A lone tryptophan, set in a helix near the target's C-terminus with glutamates close by, marked one side of the binding site. The target was phosphoribosylformylglycinamidine synthase subunit PurQ, an enzyme subunit of purine biosynthesis, and the binder was a nanobody. Every structure and binding effect described here was predicted by computation, and none was measured.

Target sequence: MKFAVIQFPGSNCDLDMLHAIRDSLGEEAEYIWHAETSLAGFDAVLLPGGFSYGDYLRTGAIAKFSSIMPEVLRFAEMGKPVLGVCNGFQILTEIGLLPGALIRNNNLHFICKTVPLRVANASTMFTELYEEGEIIQVPVAHGEGNYYCDDETLLKLKENNQIVFTYDSVNPNGSRADIAGIVNERGNVLGMMPHPERAVEEIIGGTDGLRLFESVVKAWKEEQVNA

Starting nanobody: EVQLVESGGGTVQPGGSLRLSCEVSGTIRKIRIMGWDRQAPGKQRELVATITNKGGIKYADSVKGRFAISRDKDKNTVYLEMNNLKPEDTAVYYCDVRYVLLGGFGMPRSWGQGTQVTVSS

Here is the predicted structure of the unmutated complex.
């Protein structure tokens, strides 16, 4: 399976994402610069985060003006896998693939730690290898990780089974309904604030993030073999 | 293409019971989530119950303890046992399925045509 890792100016998590796919997952991954215009030959798109502190305004401009975004939109409309992590999640909301917005943490502090998440929906292509209600340990590193949506949107997310991860016991950023990650209505686009690419090796934040990528590979292999 | 065939609706007295069923067929690789929605006249459609492919079950608060959802994996069939029925349960009940087509990803959603449940006072 071949993953496109989109590179943005000032991103520092793109390398972690590439290594997670190549070294921990054992699949193919390549960088695609955000100013390129083609995703031909790729099976999945990864939007990494790790932009500089205070860059959430720049994320909106990147989403609006990057030449690769029309291809990301088409890739998602084809039903192919798309994952946005941290600033990548914000990009997915800015281009309209996911509802809601990411705003400043309610305590106005940058947070960098491993947090417990609850797997609220283990029946997505991204969570096949998790159990429903399982608690996993995944790193967060952000100042603008506070997920916001209005009441109507929250009801739709709940009724459409779009809430995939929630913060367990402690909400680090004030995100509405403890939301840590959501899918689109079709379930092929995942946005999340925690960094699964930093939880793929026991020494570096544990392995609770690896099963997310393995779930995507499992779904891909099933599509290739099953009729 | 996916086809959903609902059955088991009807008219009952308050306190009565009904069993809804929905059989899912078509070019499906996997069924991820099965469930039931309902819509009373002049009201918005609401989720009643869901069951996941991993056995996770959720109910609306208004039906908890009275309704039971189950599935038959071999027949791709979901059931709703409705007990102690009340006049406010009167609605069209829709089968609600998330699945994966052959050659597809994600979890597209389909609803059935609906089956009428009437609880006459």
């Amino acid at each position: 399976m071949k993953f496109a890792v989109i590179q943005f100016p000032g991103s520092n998590c793109d390398l972690d994402m590439l290594h997670a796919i190549r070294d921990s997952l054992g699949e193919e991954a390549e960088y695609i610069w955000h100013a390129e215009t083609s995703l031909a030959g790729f099976d999945a798109v990864l939007l990494p985060g790790g932009f500089s502190y205070g860059d959430y305004l720049r994320t909106g401009a990147i989403a609006k003006f990057s030449s690769i975004m029309p291809e990301v939109l088409r890739f998602a409309e084809m039903g192919k896998p798309v994952l946005g992590v941290c600033n990548g999640f914000q990009i997915l909301t800015e281009i309209g693939l996911l509802p809601g917005a990411l705003i400043r943490n309610n305590n106005l502090h940058f947070i960098c730690k491993t947090v417990p998440l609850r797997v609220a929906n283990a029946s997505t292509m991204f969570t096949e290898l998790y159990e429903e209600g399982e608690i996993i340990q995944v790193p967060v590193a952000h100042g603008e990780g506070n997920y916001y949506c209005d009441d109507e949107t929250l009801l739709k997310l709940k009724e459409n089974n779009q809430i995939v991860f929630t913060y367990d016991s402690v909400n680090p950023n004030g995100s509405r309904a403890d939301i840590a990650g959501i899918v689109n209505e079709r379930g092929n686009v995942l946005g999340m604030m925690p960094h699964p690419e930093r939880a793929v090796e026991e020494i570096i934040g544990g392995t609770d993030g690896l099963r997310l990528f393995e779930s995507v590979v499992k779904a891909w292999k099933e599509e290739q073999v099953n009729a | 293409e996916v086809q959903l065939v609902e059955s088991g609706g009807g008219t009952v007295q308050p306190g009565g019971s009904l069993r809804l069923s929905c059989e899912v067929s078509g070019t499906i690789r996997k069924i991820r989530i099965m469930g039931w929605d309902r819509q009373a006249p002049g009201k918005q459609r609401e989720l009643v119950a869901t069951i996941t492919n991993k056995g996770g079950i959720k109910y609306a608060d208004s039906v908890k303890g009275r309704f039971a959802i189950s599935r038959d994996k071999d027949k791709n069939t979901v059931y709703l046992e409705m007990n102690n029925l009340k006049p406010e349960d009167t609605a069209v009940y829709y089968c609600d399925v998330r699945y994966v087509l052959l050659g597809g990803f994600g979890m597209p959603r389909s609803w059935g045509q609906g089956t009428q449940v009437t609880v006459s006072s």

Residues were numbered sequentially along each chain, without an antibody numbering scheme. In the starting model, the binder's CDR1 residues Arg29, Lys30 and Arg32 formed salt bridges with an acidic patch made of target Glu128 and Glu222. CDR2 lay against the target loop around Ser123. In CDR3, Phe105 rested on the tryptophan, target Trp220, while Met107 ran alongside target Arg186, and Arg98 and Arg109 reached target Asn160. Each candidate was built on the best design so far, called the reference, and compared with it.

Candidate 1 combined Gly56 to Ala in CDR2 with Gly104 to Arg and Pro108 to Asp in CDR3. Following these mutations, the complex showed improved predicted binding. Ala56 rested against target Glu132, where the glycine had made no lasting contact. Position 104 went from grazing target Glu223 to placing a positive charge near target Arg186, and Asp108 kept little of the proline's packing on that arginine. Elsewhere, binder Gly106 gained a backbone hydrogen bond with target Gly79. The new contacts may have outweighed the like-charge pairing, but no single mutation could be credited. All three were carried forward.

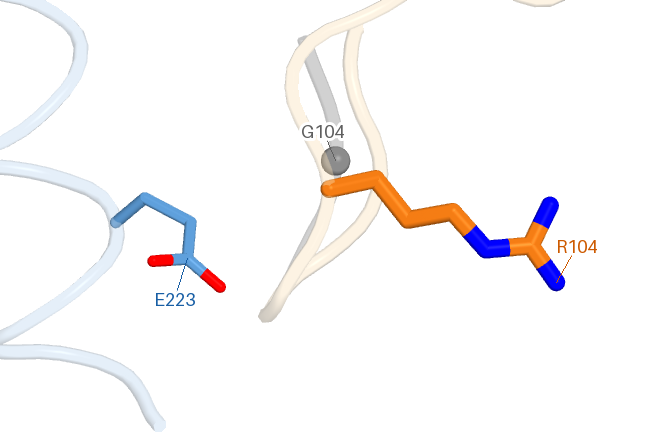
Gly104 to Arg beside target Glu223, with the old side chain in gray, the new one in orange and the target in blue. These views use one predicted model apiece and draw its polar contacts as dashes; some don't hold up in repeat predictions, and the text doesn't count them.

Candidate 2 combined Lys54 to Leu in CDR2 with Gly103 to Glu and Gly106 to Asp in CDR3. These mutations in the binder were expected to lower affinity sharply. In the reference, Lys54 had hydrogen-bonded to the backbone of target Ala122, Thr127, Glu128 and Tyr130, while Gly103 lay near target Glu223 and Gly106 bonded to target Gly79. The variant could not be placed reliably on the target, so there were no new contacts to read and the loss could not be divided among the mutations.

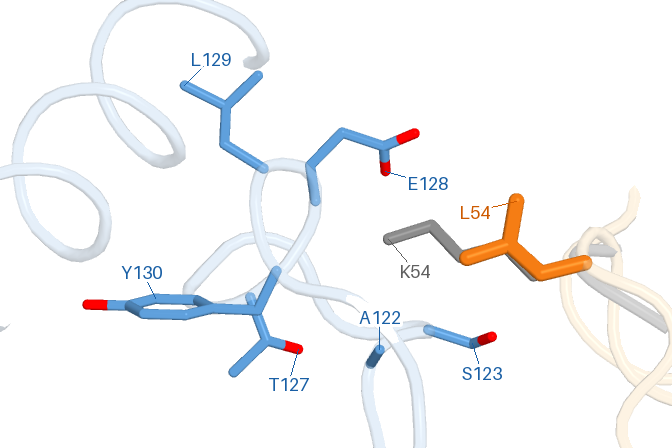
Lys54 to Leu, laid onto the earlier design's pose, with target Ala122, Thr127, Glu128 and Tyr130.

Candidate 3 changed Arg98 to Leu in CDR3. For this binder, the mutation was predicted to hinder binding severely. The arginine had lain against target Asn160 and donated a hydrogen bond to its backbone, whereas leucine found no stable partner. A shorter, nonpolar side chain apparently could neither reach nor satisfy this polar helix end. Arg98 was kept.

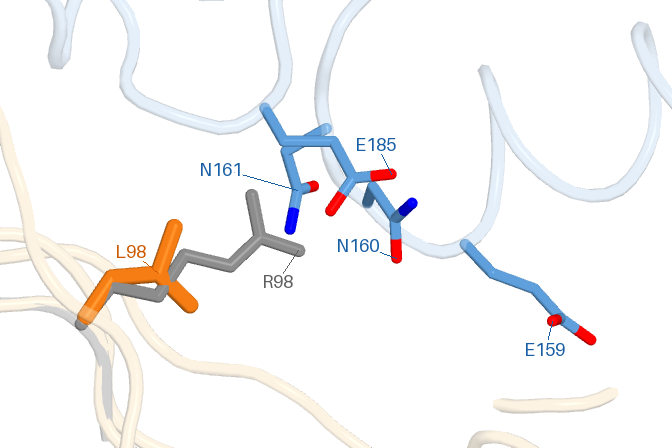
Arg98 to Leu with target Glu159, Asn160, Asn161 and Glu185.

Candidate 4 changed Lys54 to Ile alone. After this mutation, the binder showed a large loss in computed affinity relative to the reference, and again the model settled on no trustworthy arrangement. A lysine's ammonium group can donate hydrogen bonds to carbonyl oxygens gathered in a loop, which isoleucine cannot do. Losing that hold on the target backbone between Ala122 and Tyr130 was the likely cause, and it could also have accounted for candidate 2.

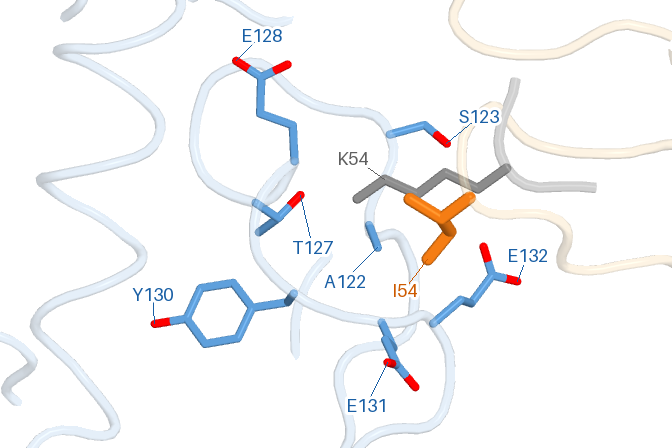
Lys54 to Ile with target Ala122, Ser123, Thr127, Glu128 and Tyr130.

Candidate 5 changed Arg109 to Ser in CDR3. Following the mutation, the modelled complex showed impaired binding. The arginine's hydrogen bond to target Asn160 disappeared, and serine made no consistent contact. New hydrogen bonds appeared elsewhere, including binder Thr52 to target Ser123 and binder Arg98 to target Asn160, but they seemed not to compensate. Binder Arg29 also lost its packing against target Glu222.

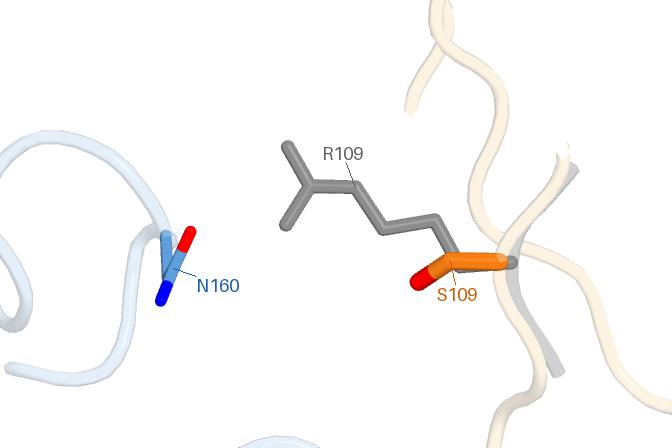
Arg109 to Ser beside target Asn160.

Candidate 6, Arg109 to Gln in the binder, was expected to lower affinity for the target. Glutamine is longer than serine and can donate hydrogen bonds, yet it too failed to hold target Asn160. Polarity alone thus appeared insufficient, and the arginine's reach or charge probably mattered. The reference stayed as it was.

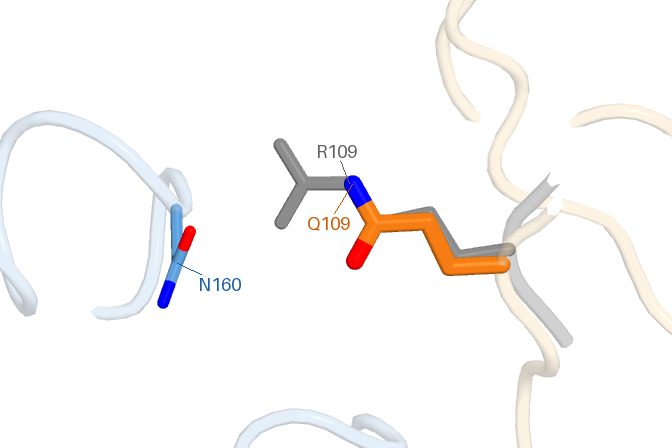
Arg109 to Gln beside target Asn160.

Candidate 7 changed Arg104 to His, which for this binder was predicted to be roughly binding-neutral. Histidine removed the like-charge pairing with target Arg186 and only brushed target Glu223. The repulsion therefore seemed to cost little, and the arginine itself seemed unnecessary for the gain seen in candidate 1. With no clear advantage to the swap, Arg104 remained.

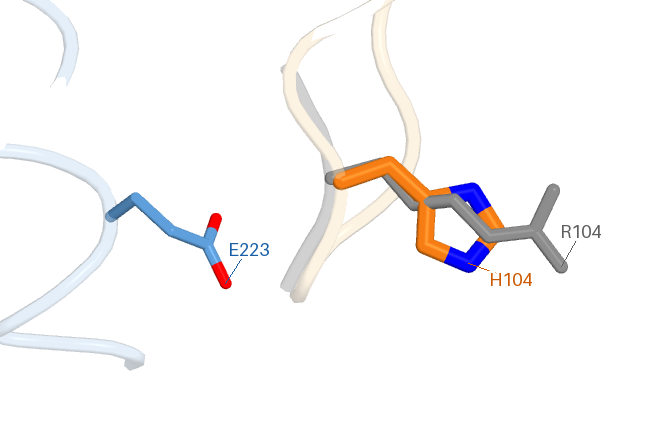
Arg104 to His beside target Glu223.

Candidate 8 changed Phe105 to Met in CDR3. After this mutation, the binder showed a gain in predicted affinity over the reference. There, phenylalanine had touched target Pro81, Trp220 and Glu223. Methionine kept these contacts and also reached target Met125 and Ala219, which the ring had touched in the starting model but no longer did. A flexible hydrophobic chain probably fitted this largely nonpolar pocket more closely than a rigid ring. This candidate became the reference.

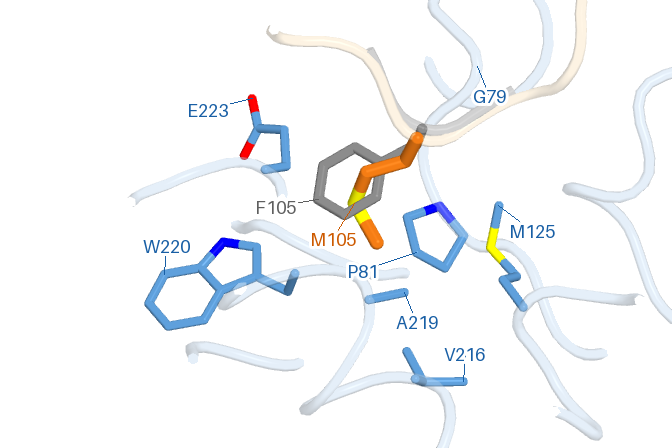
Phe105 to Met among target Pro81, Met125, Ala219, Trp220 and Glu223.

Candidate 9 changed Lys58 to Gln in CDR2. Following the mutation, the complex showed improved computed binding. Lysine had only skimmed target Asn161, whereas glutamine hydrogen-bonded to the backbone of target Lys158. Binder Thr52 also gained a hydrogen bond to target Ser123. The neutral amide appeared to suit the exposed backbone at this helix end, turning a loose contact into a specific one. Gln58 was carried forward.

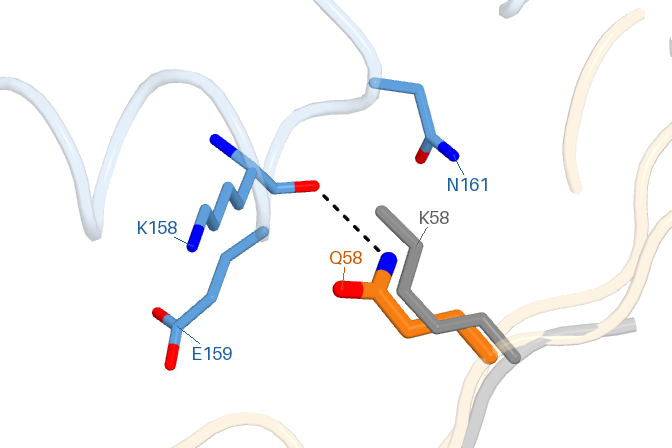
Lys58 to Gln with target Lys158, Glu159 and Asn161.

Candidate 10, Arg109 to Tyr in the binder, was expected to reduce affinity. Tyrosine did not replace the hydrogen bond to target Asn160, and binder Arg98 lost its bonds to target Asn160 and Asn161 as well. A new bond from binder Gln58 to the backbone of target Glu159 was evidently not enough. Small, amide and aromatic replacements had now all lost the same contact, which supported a specific role for Arg109.

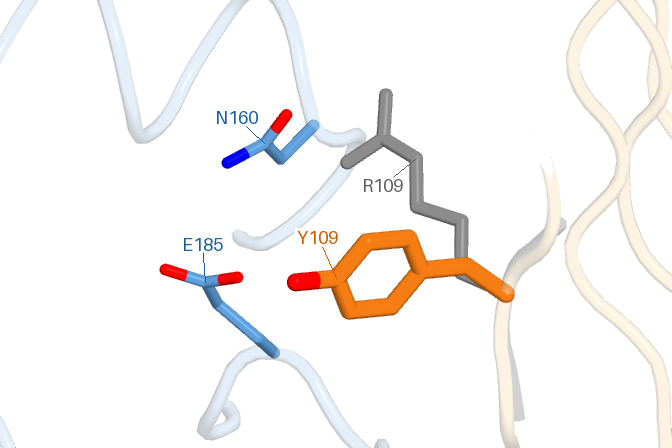
Arg109 to Tyr with target Asn160 and Glu185.

Candidate 11 changed Gly103 to Asn, and for this binder the mutation was modelled as about neutral for binding. Glycine had made only glancing contact with target Glu223 and Asn226. Asparagine lay against target Ala227 and hydrogen-bonded to its backbone. That residue ends the target sequence, and a bond to a possibly mobile terminus may be worth little. Gly103 stayed.

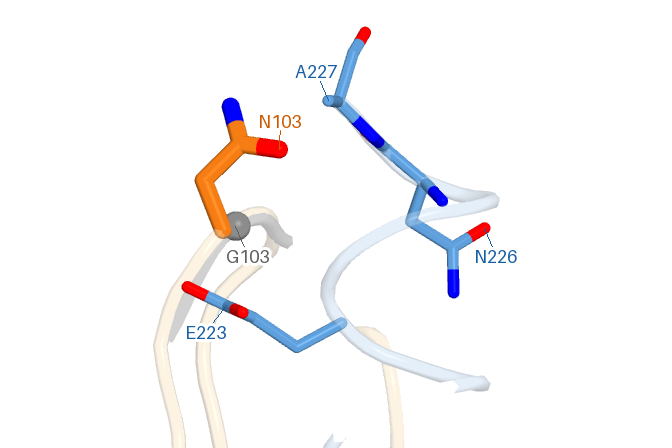
Gly103 to Asn with target Glu223, Asn226 and Ala227.

Candidate 12 combined Ile33 to Tyr in CDR1 with Arg98 to Leu and Gly106 to Leu. After these mutations, the binder showed a large loss in predicted affinity relative to the reference. Tyr33 leaned on target Asn161 as isoleucine had. Leu106 exchanged the glycine's backbone hydrogen bond for packing against target Gly79, Arg186 and Asn188. Leu98 gave up the contacts with target Asn160 and Asn161. Because that mutation alone had been so costly in candidate 3, it was the likeliest cause, though the other two were not cleared.

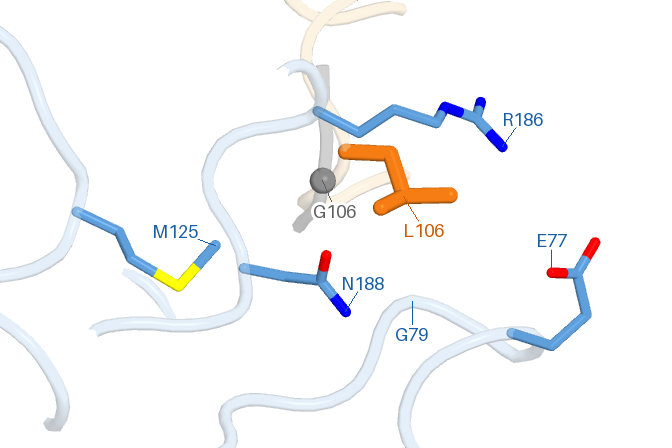
Gly106 to Leu with target Gly79, Met125, Arg186 and Asn188.

Candidate 13 combined Arg32 to Met, Ile33 to Tyr and Met107 to Asp. Following these mutations, the modelled complex showed greatly impaired binding. Met32 still lay on target Ser123 and Thr124, but lacked the arginine's salt bridge to Glu128 and its hydrogen bond to the Ser123 backbone. Tyr33 hardly reached target Asn161. Asp107 kept the backbone pairing and packing with target Arg186, yet lost another hydrogen bond to it and formed no salt bridge. The hydrogen bonds from binder Thr52 and Gln58 also vanished. The loss of Arg32's polar contacts was a plausible contributor, but it was not isolated.

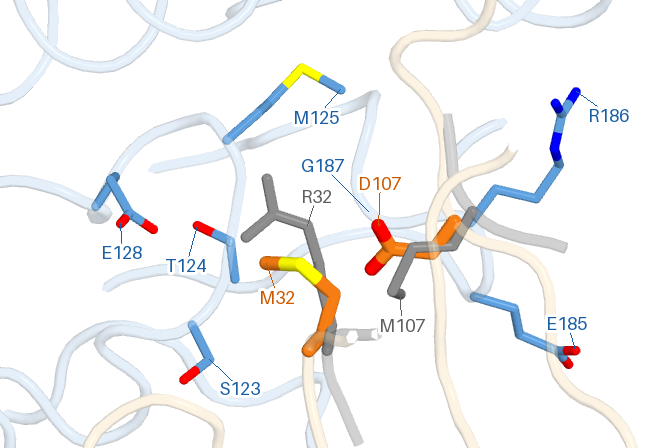
Arg32 to Met and Met107 to Asp with target Ser123, Thr124, Glu128 and Arg186.

Candidate 14, Gly106 to Tyr in the binder, was expected to leave affinity essentially intact. The ring settled against target Gly79, Arg186 and Asn188, while the backbone bond to Gly79 was lost, as was a hydrogen bond from binder Met107 to target Arg186. Added packing and lost hydrogen bonding seemed to cancel. The room for a large side chain here also fitted the view that Leu98 had driven the loss in candidate 12. Gly106 was retained.

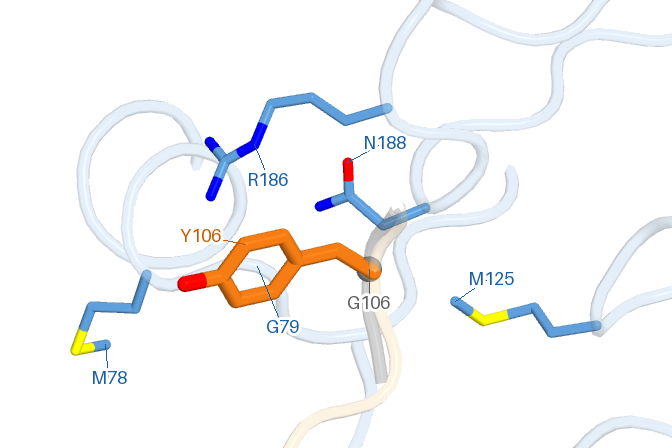
Gly106 to Tyr with target Met78, Gly79, Arg186 and Asn188.

Candidate 15 changed Gly103 to Gln, which for this binder was computed to make little difference to binding. In place of the glycine's faint contacts with target Glu223 and Asn226, glutamine rested on target Ala227. As with asparagine, reaching the end of the target chain brought no evident benefit, and the mutation was not kept.

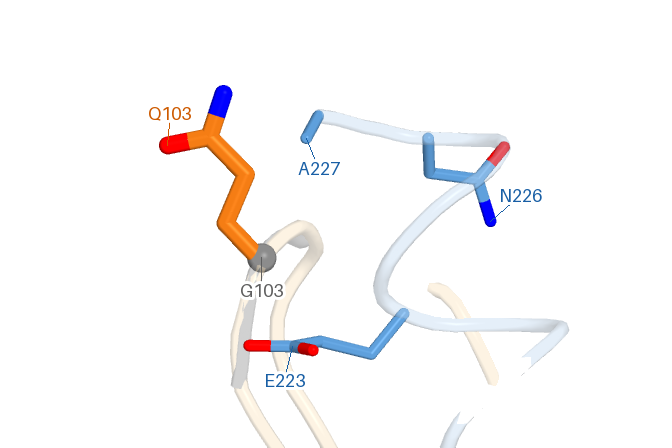
Gly103 to Gln with target Glu223, Asn226 and Ala227.

Candidate 16 changed Arg98 to Gln. After the mutation, the binder showed a loss in predicted affinity relative to the reference. Glutamine only grazed target Asn160 and Asn161, to which arginine had hydrogen-bonded, and binder Thr52 and Gln58 lost their hydrogen bonds too. The penalty was milder than leucine's, although against a different reference. A polar side chain may have been better tolerated here while still lacking the arginine's reach.

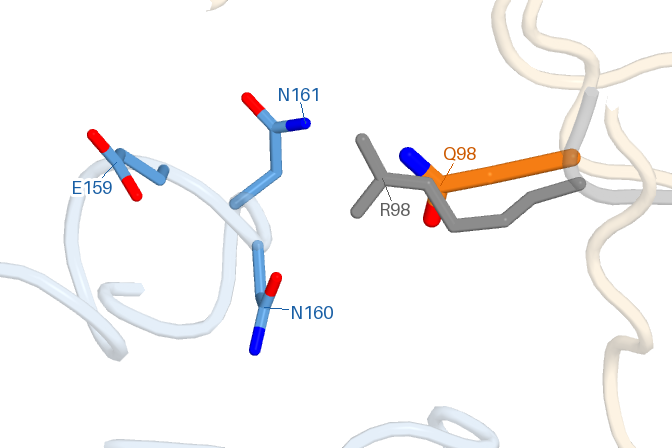
Arg98 to Gln with target Glu159, Asn160 and Asn161.

Candidate 17 changed Leu102 to Glu in CDR3. Following the mutation, the complex showed essentially unchanged predicted binding. Both side chains lay against target Asn226, which suggested a peripheral contact indifferent to whether the residue was nonpolar or acidic. Leu102 stayed.

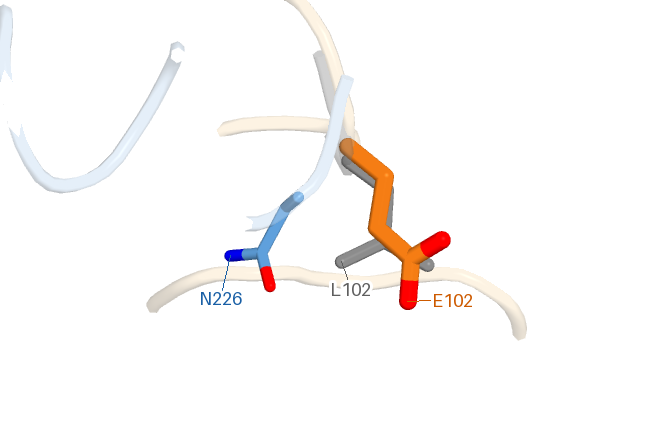
Leu102 to Glu beside target Asn226.

The best design overall was candidate 9, carrying Gly56 to Ala, Lys58 to Gln, Gly104 to Arg, Phe105 to Met and Pro108 to Asp. Its predicted binding was far better than that of the starting nanobody, and its interface was modelled with confidence.

Final nanobody: EVQLVESGGGTVQPGGSLRLSCEVSGTIRKIRIMGWDRQAPGKQRELVATITNKGAIQYADSVKGRFAISRDKDKNTVYLEMNNLKPEDTAVYYCDVRYVLLGRMGMDRSWGQGTQVTVSS

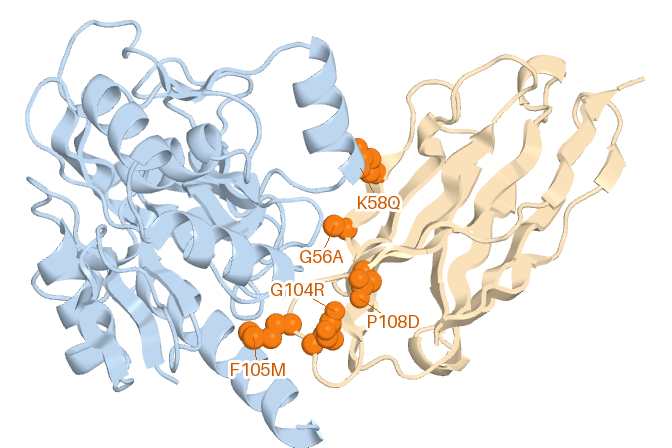
The whole final complex, with the target in pale blue, the binder in pale orange and the side chains that differ from the start as orange spheres.

Taken together, the predictions favored a binder that offered long hydrogen-bond donors to this target's exposed backbone and asparagines. The clearest needs were Lys54 for the target loop from Ala122 to Tyr130, and Arg98 and Arg109 around target Asn160. They also favored a neutral amide at binder position 58 and a flexible hydrophobic methionine at position 105, in the pocket beside target Trp220. Binder Ala56, Arg104 and Asp108 were supported only as a group. The CDR1 salt bridges to target Glu128 and Glu222, and the backbone pairing of binder Met107 with target Arg186, persisted in the best design but were never tested singly.

The predictions argued against aliphatic replacements at binder positions 54 and 98, and against trading Arg98 or Arg109 for uncharged residues, even polar ones. Binder positions 102, 103, 104 and 106 tolerated the single mutations tried, but extra contacts along that part of CDR3 brought no predicted gain.